# Designing a minibinder against a metal resistance protein

The target is a metal resistance protein from Pseudomonadota.

Target sequence: MEHTEMVDASSPPAPNNGHDHGHASHGDVVKRLNRAKGHLASIVTMIEEGRPCVDLAQQLHAVENALRNAKQILIHDHIDHCLSGAIEGNGRATRQALAEFKTLAKYL

Starting binder, 89 residues: LKEQIKEVEEMLEEVKNNPDMTEEELKKVFEKAKQVVKKIDPKYKEIRRILEFILKKLSKVLPDAPREKMRRLVIFFLEMFLILLRANN

Co-folded model of the target and the binder:
């Protein structure tokens, strides 16, 4: 029943309804987003300190890249899920996977 | 991307209009689709990366699939291909 979220390392992943497939990377995404969150907090401090615009732009660029990379991991996991459904399933599973993929394509 | 969209549309129509395509013919369509992926301008990095990932997964399964499943998977790939191309055109 458990999540990657708030539980400590010894916690049971209480039975998580998520299947084992594709969710291992959610912990990686969370770590990346937390790092980006911390980096943003530092940038706010730098702005308050009056740091030069060039420095701020470089730091913001790094955060943008970190967010893009985290998004790509989520998208890849979802595509892998859609492919598994189409490969392992039947015609209905294939049509469902295609519909989900069409929705995802809006954010690529 | 308009050129690639037209090529993929023609392949999809060909497969859909010929329900009796043999496994060999279906494999040829799949290989032709791979060549179309290679024609995509390298600046479309994300599209190419996604298509290559999909191709890698399908290439492991498709050669040994029964004809009916092979046809379904070829159509599935071509439809995903069009979705990606149209979303970025």
């Amino acid at each position: 029943m458990e999540h990657t979220e708030m539980v400590d390392a010894s916690s049971p992943p209480a039975p998580n309804n998520g299947h084992d497939h594709g969710h291992a990377s959610h912990g990686d995404v969370v770590k990346r987003l937390n790092r980006a969150k911390g980096h943003l907090a530092s940038i706010v401090t730098m702005i308050e300190e009056g740091r030069p615009c060039v420095d701020l732009a470089q730091q913001l660029h790094a955060v943008e890249n970190a967010l893009r990379n985290a998004k790509q991991i989520l998208i890849h996991d979802h595509i892998d899920h859609c492919l598994s459904g189409a490969i392992e399933g039947n015609g209905r599973a294939t049509r469902q996977a295609l519909a989900e993929f069409k929705t995802l394509a809006k954010y690529l | 991307l308009k050129e690639q969209i037209k090529e993929v549309e023609e392949m999809l129509e060909e497969v859909k209009n010929n329900p009796d395509m043999t496994e060999e013919e279906l494999k040829k369509v799949f290989e032709k689709a791979k060549q179309v992926v290679k024609k995509i301008d390298p600046k479309y990095k994300e599209i190419r990366r996604i298509l290559e990932f999909i191709l890698k997964k399908l290439s492991k399964v498709l050669p040994d699939a029964p004809r009916e499943k092979m046809r379904r998977l070829v159509i599935f790939f071509l439809e995903m291909f069009l979705i990606l191309l149209r979303a970025n055109n």

All structures and effects on binding described here come from computer prediction, not from laboratory measurement.

## Along the binder's third and fourth helices

The first step pairs E46N with E79M. In the starting binder, Glu46 grazes target Gln72, and Glu79 rests against target Leu98. Predicted affinity is essentially unchanged, so the starting design remains the current lead. Asn46 brushes target Gln72 and Leu108, while Met79 keeps the Leu98 contact. Neither acidic group appears essential.

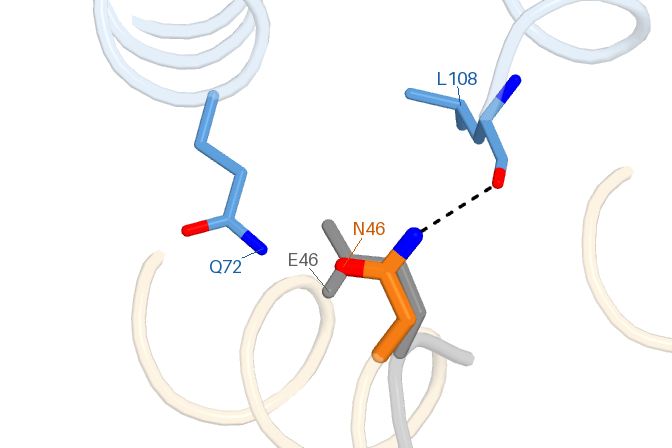
E46N beside target Gln72 and Leu108, with the old side chain in gray, the new one in orange and target residues in blue. The close-ups each come from a single predicted structure, whose polar contacts are dashed; some don't hold up in repeat predictions, and the text doesn't count them.

Next, F53E replaces a binder ring that lies against target Ile79, Asp80 and Leu83. The variant ranks about the same and is not kept. Glu53 gives up that packing but forms a hydrogen bond with target His76, which may offset the loss.

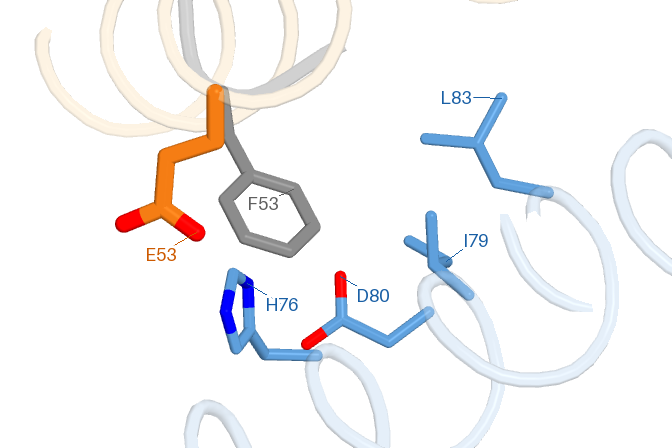
F53E with target His76, Ile79, Asp80 and Leu83.

I54W and M80F arrive together. Binder Ile54 touches target Leu83, and binder Met80 touches both Leu83 and Phe101. The pair underperforms in silico and is dropped. Trp54 meets target Ile79 and Leu83, and Phe80 meets Ile79 and Phe101, but binder Leu58 loses target Ile87 and binder Arg72 loses Asn90 and Thr94. Two bulky rings may crowd the helices apart, though neither can be singled out.

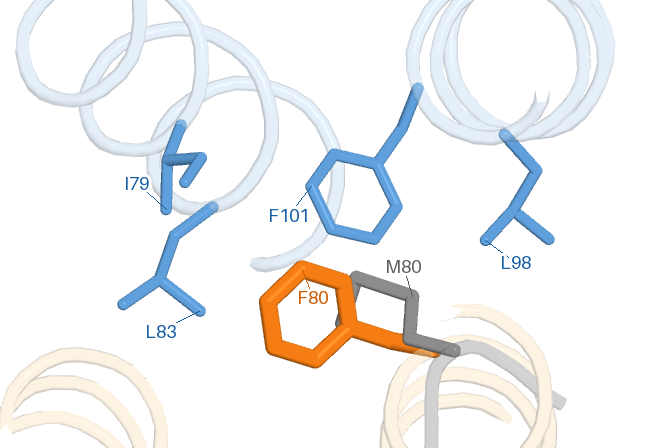
M80F with target Ile79, Leu83, Leu98 and Phe101.

E46F puts a ring in place of the binder glutamate that skims target Gln72. The computed effect is neutral, and the current lead stands. Phe46 reaches target Gln72, Ile75 and Leu108, while binder Ile50 loses Leu108, so the packing may simply be redistributed.

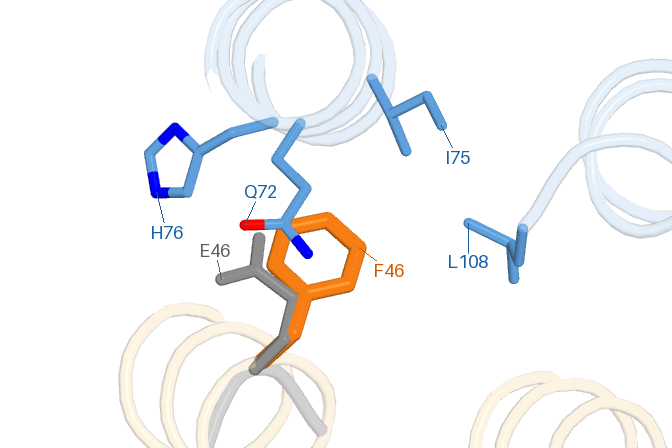
E46F with target Gln72, Ile75, His76 and Leu108, the old binder overlaid on the new pose.

E79R reverses the charge of the binder residue lying against target Leu98. Predicted affinity holds steady, and the mutation is set aside. Arg79 touches the same leucine, suggesting that the contact uses the side chain's hydrocarbon stem more than its charged tip.

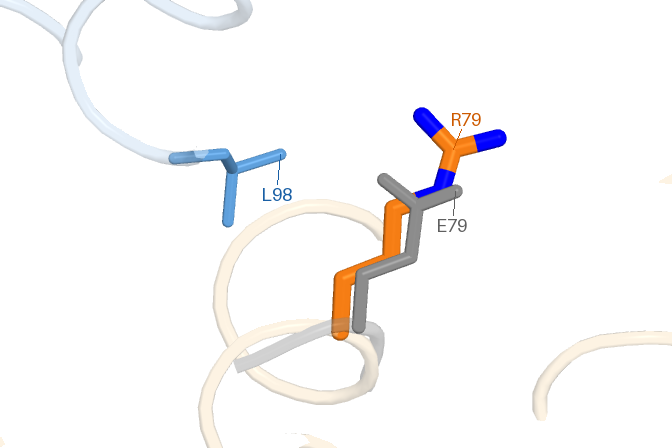
E79R next to target Leu98.

## Around target Leu83, Ile87 and their neighbors

The next step combines L58Q and F76Y. Binder Leu58 contacts target Ile87, while binder Phe76 sits among target Leu83, Ala86, Thr94, Ala97 and Leu98. The combination is computed to be unfavorable and is discarded. Gln58 only grazes target Leu83, and Tyr76 keeps the ring's neighbors except Ala97. Both mutations bring polar groups to largely nonpolar surfaces, a plausible cost that this step cannot assign to either one.

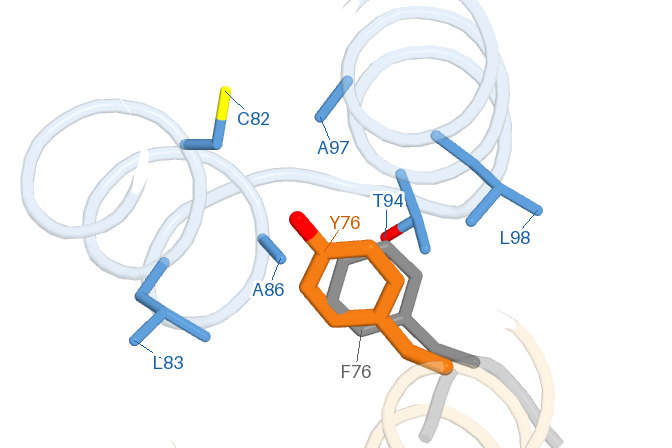
F76Y among target Cys82, Leu83, Ala86, Thr94, Ala97 and Leu98.

R49N shortens a binder side chain that leans on target His76. The design ranks level with the current lead, which stays. Asn49 makes no lasting contact with the target, but binder Phe53 now touches His76 and may cover for it.

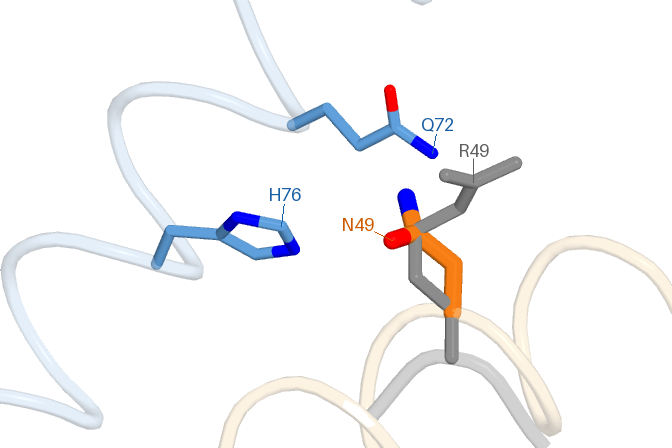
R49N near target Gln72 and His76.

L58Q now comes alone, again replacing the binder leucine that touches target Ile87. It performs comparably in silico and is not adopted. Gln58 settles against target Leu83, while binder Val61 and Lys69 lose Ile87. Since this mutation is tolerated alone, the earlier decline probably reflects F76Y, either by itself or in combination.

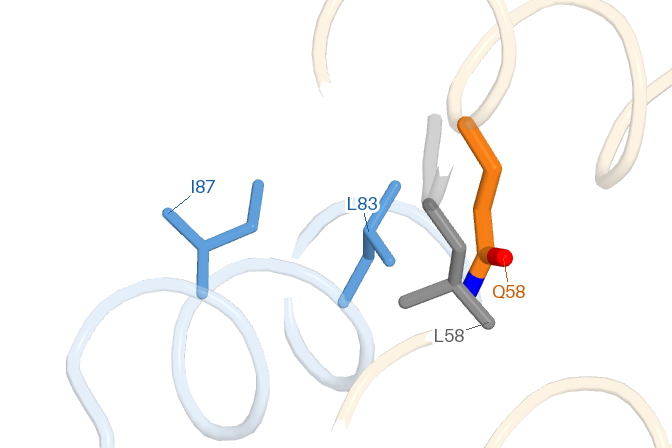
L58Q with target Leu83 and Ile87.

K69A is then paired with L73K. Binder Lys69 donates a hydrogen bond to the backbone of target Ile87, and binder Leu73 lightly touches Ala86 and Ile87. Predicted affinity falls, so neither is retained. Ala69 leaves the interface and Lys73 lies against target Ile87. Binder Leu58 loses that isoleucine, and binder Arg72 loses Ala86 and Asn90. The missing hydrogen bond, the charge beside a nonpolar residue, or both could be responsible.

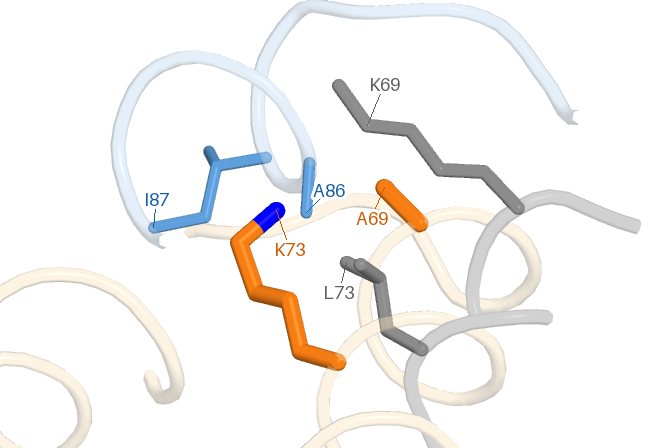
L73K and K69A beside target Ala86 and Ile87.

V61P and E79K change the binder valine touching target Ile87 and the binder glutamate touching target Leu98. The ranking hardly moves, and the current lead is unchanged. Pro61 and Lys79 preserve those respective contacts. Proline often disrupts helices, but the model accommodates it here, and position 79 again seems indifferent to charge.

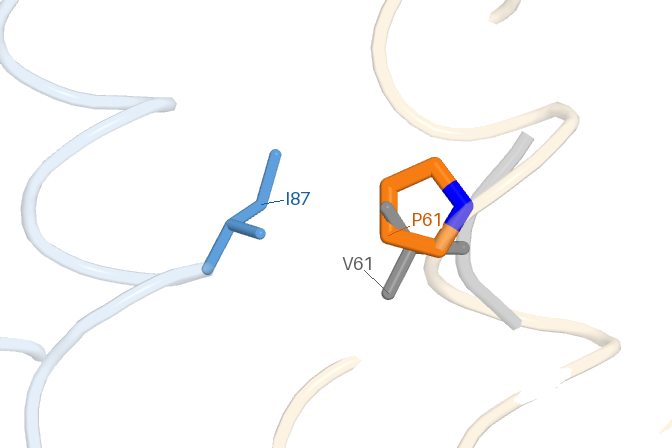
V61P against target Ile87.

The following step joins E46Y to M80S. Binder Glu46 has only a glancing contact with target Gln72, whereas binder Met80 packs against target Leu83 and Phe101. The pair is computed to be neutral and is left behind. Tyr46 contacts target Gln72 and Leu108, and Ser80 retains only Phe101. Binder Ile54 and Phe76 also reach Phe101 now, perhaps compensating for the smaller serine.

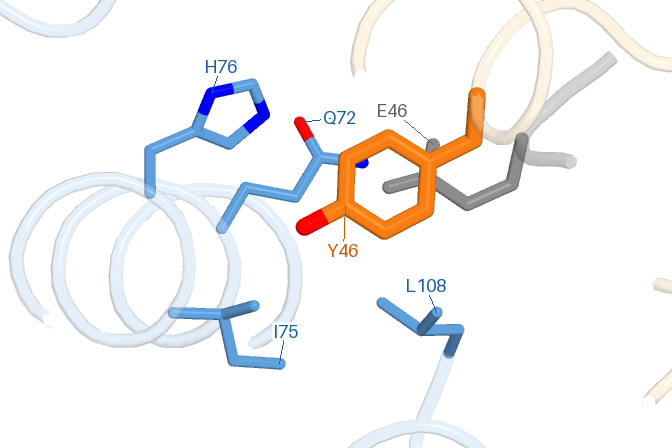
E46Y with target Gln72, Ile75, His76 and Leu108.

## The target's loop and the surface by Thr94 and Leu98

R72M replaces a binder arginine that hydrogen-bonds to target Thr94 and the backbones of Ala86 and Gly89, while also packing against Asn90 and Thr94. Predicted affinity stays about level, and the arginine is kept. Met72 preserves the packing without the hydrogen bonds, and binder Lys69 picks up the target's Gly89 backbone. Exposed hydrogen bonds compete with water, which may be why losing them costs so little.

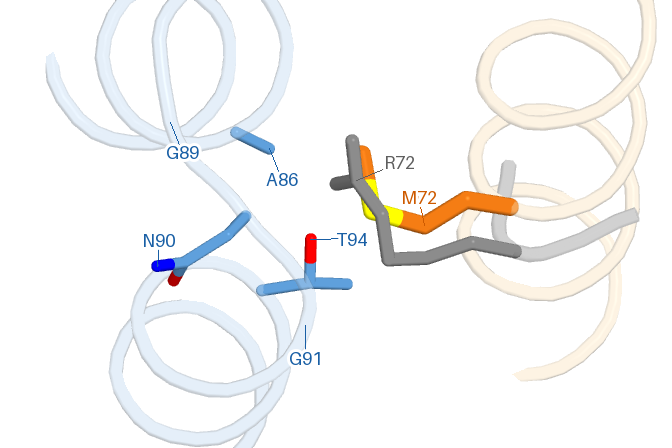
R72M with target Ala86, Gly89, Asn90, Gly91 and Thr94.

F76D changes the binder ring surrounded by target Leu83, Ala86, Thr94, Ala97 and Leu98. This variant ranks worse and is rejected. Asp76 makes only faint contact with target Ala86, Thr94 and Leu98, and binder Arg72 loses Ala86 and Asn90. A short, charged side chain probably pays for shedding water on this nonpolar surface while gaining little packing in return.

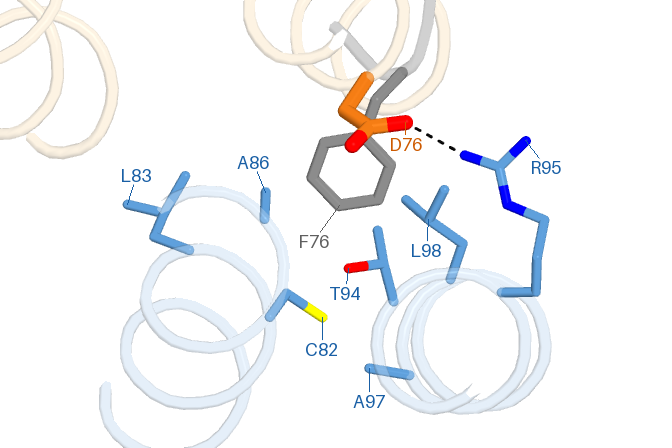
F76D among target Cys82, Leu83, Ala86, Thr94, Arg95, Ala97 and Leu98.

F76L replaces the same binder ring, with the same target neighbors. It outperforms the current lead in silico and takes its place. Leu76 packs against only target Thr94 and Leu98, but binder Ile50 and Ile54 now reach target Phe101, with Ile50 giving up Ile79. Binder Glu46 also hydrogen-bonds to target Gln72, although that bond appears in unimproved variants too. Taken with the tyrosine and aspartate results, this suggests that the site prefers a nonpolar side chain, and that a smaller one lets the helices seat better.

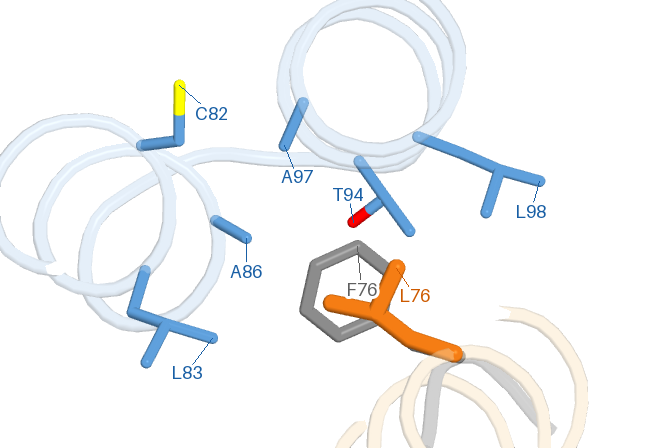
F76L among target Cys82, Leu83, Ala86, Thr94, Ala97 and Leu98.

## Around target Phe101 and Leu108

On the Leu76 background, E46N is combined with L84M. Binder Glu46 now packs against and hydrogen-bonds to target Gln72, and binder Leu84 touches target Phe101. Predicted affinity shows no clear change, so neither mutation carries forward. Asn46 bonds instead to the backbone of target Leu108, and Met84 touches both Phe101 and Leu108. One hydrogen bond may simply substitute for another, and methionine's extra reach brings no evident benefit.

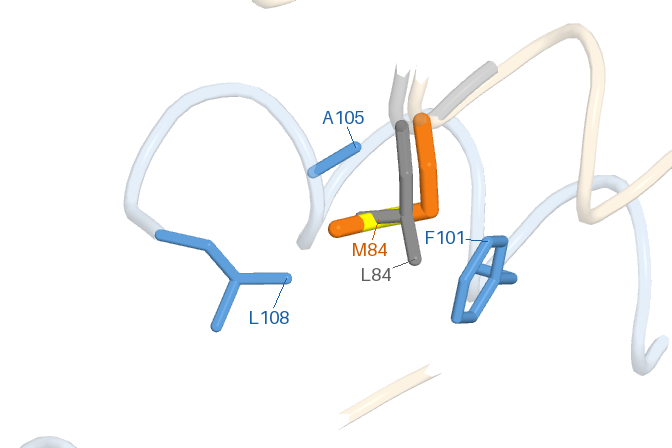
L84M with target Phe101, Ala105 and Leu108.

K39R and E46V follow. Lys39, in the binder's second helix, has no persistent target contact, while binder Glu46 engages target Gln72. The variant ties with the current lead in silico and is passed over. Arg39 also stays off the interface, and Val46 packs against target Leu108. The hydrogen bond to Gln72 therefore looks dispensable.

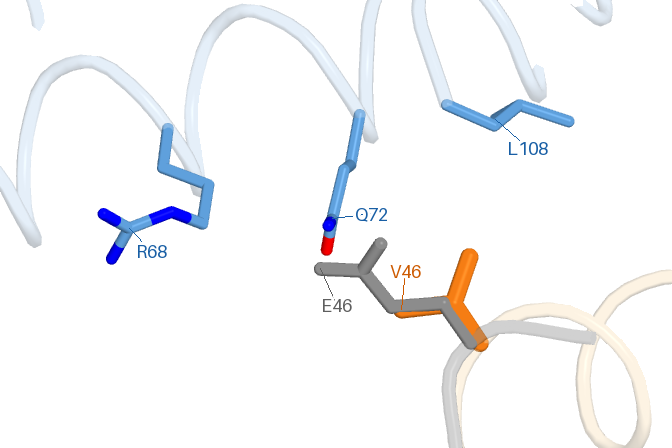
E46V with target Arg68, Gln72 and Leu108.

I50V trims a binder side chain that contacts target Phe101 and Leu108. The mutation is computed to make little difference and is not kept. Val50 holds both contacts and adds target His76, so a slightly smaller branched residue appears to do the same job.

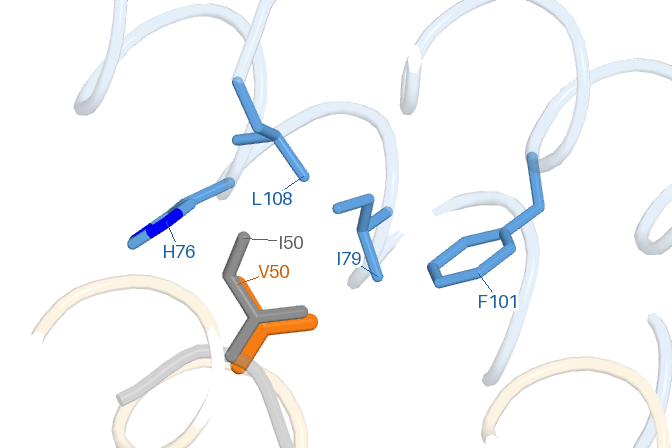
I50V with target His76, Ile79, Phe101 and Leu108.

L84G and N88H are introduced together. Binder Leu84 rests against target Phe101, and binder Asn88 has no stable contact with the target. Predicted affinity rises, and this design becomes the current lead. Gly84 scarcely touches target Phe101, but His88 hydrogen-bonds to the backbone of target Ala105 and packs against Leu108. Binder Glu46 trades its hydrogen bond to target Gln72 for contact with Leu108, and binder Met80 gains target Ala97. Removing the leucine may make room for the target's terminal segment while histidine holds it, but neither mutation is tested alone.

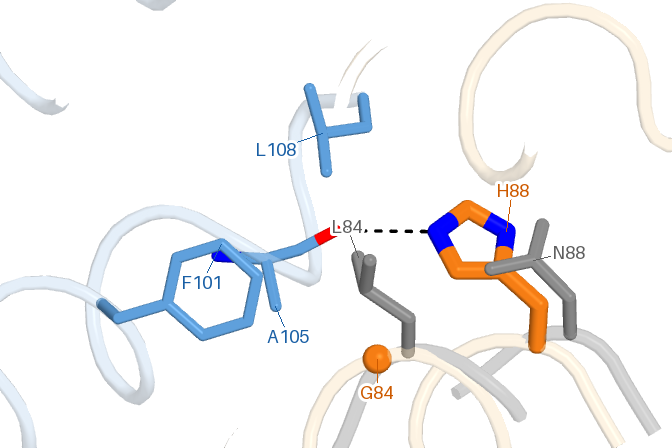
L84G and N88H with target Phe101, Ala105 and Leu108.

## The interface as a whole

The best design overall carries F76L, L84G and N88H. It ranks far better than the starting binder, and its interface is predicted with confidence.

Final binder: LKEQIKEVEEMLEEVKNNPDMTEEELKKVFEKAKQVVKKIDPKYKEIRRILEFILKKLSKVLPDAPREKMRRLVILFLEMFLIGLRAHN

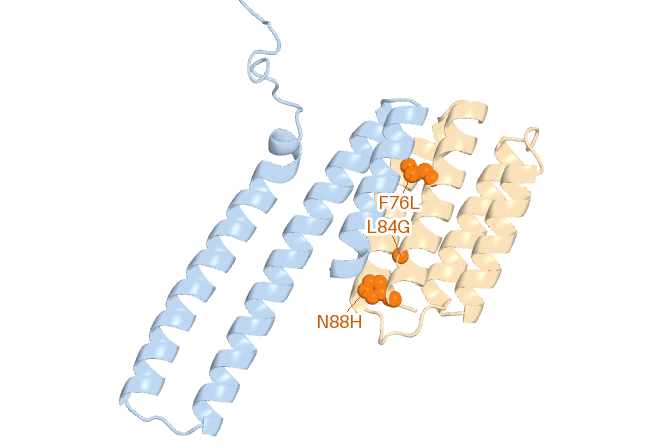
The whole final complex, with the target in pale blue, the binder in pale orange and side chains that differ from the start as orange spheres.

The predictions favor a mostly nonpolar face built from the binder's third and fourth helices. Binder Ile50, Ile54, Leu76, Met80 and Ile83 cover target Ile79, Leu83, Leu98 and Phe101, while binder Leu58, Val61 and Leu73 gather around target Ile87. Position 76 gives the clearest lesson: leucine is preferred to phenylalanine, aspartate is disfavored, and tyrosine probably is too. Near the target's C-terminus, the model favors binder Gly84 and His88 as a pair.

Polar contacts border this face. Binder Lys57 forms a salt bridge with target Asp80 and a hydrogen bond with Ser84, though no step tests it. Binder Lys69 and Arg72 bond to the target backbone where its helix gives way to a loop, but methionine can stand in at 72. Binder positions 46 and 79 accept varied chemistry without predicted gain, and 49, 50, 53, 58 and 61 each tolerate the substitution tried.

Beyond polar groups at binder position 76, the predictions argue against placing large aromatics at both 54 and 80, and against removing Lys69 while putting a charge at 73. They favor nonpolar side chains that fit the central surface over ones that merely touch more of it.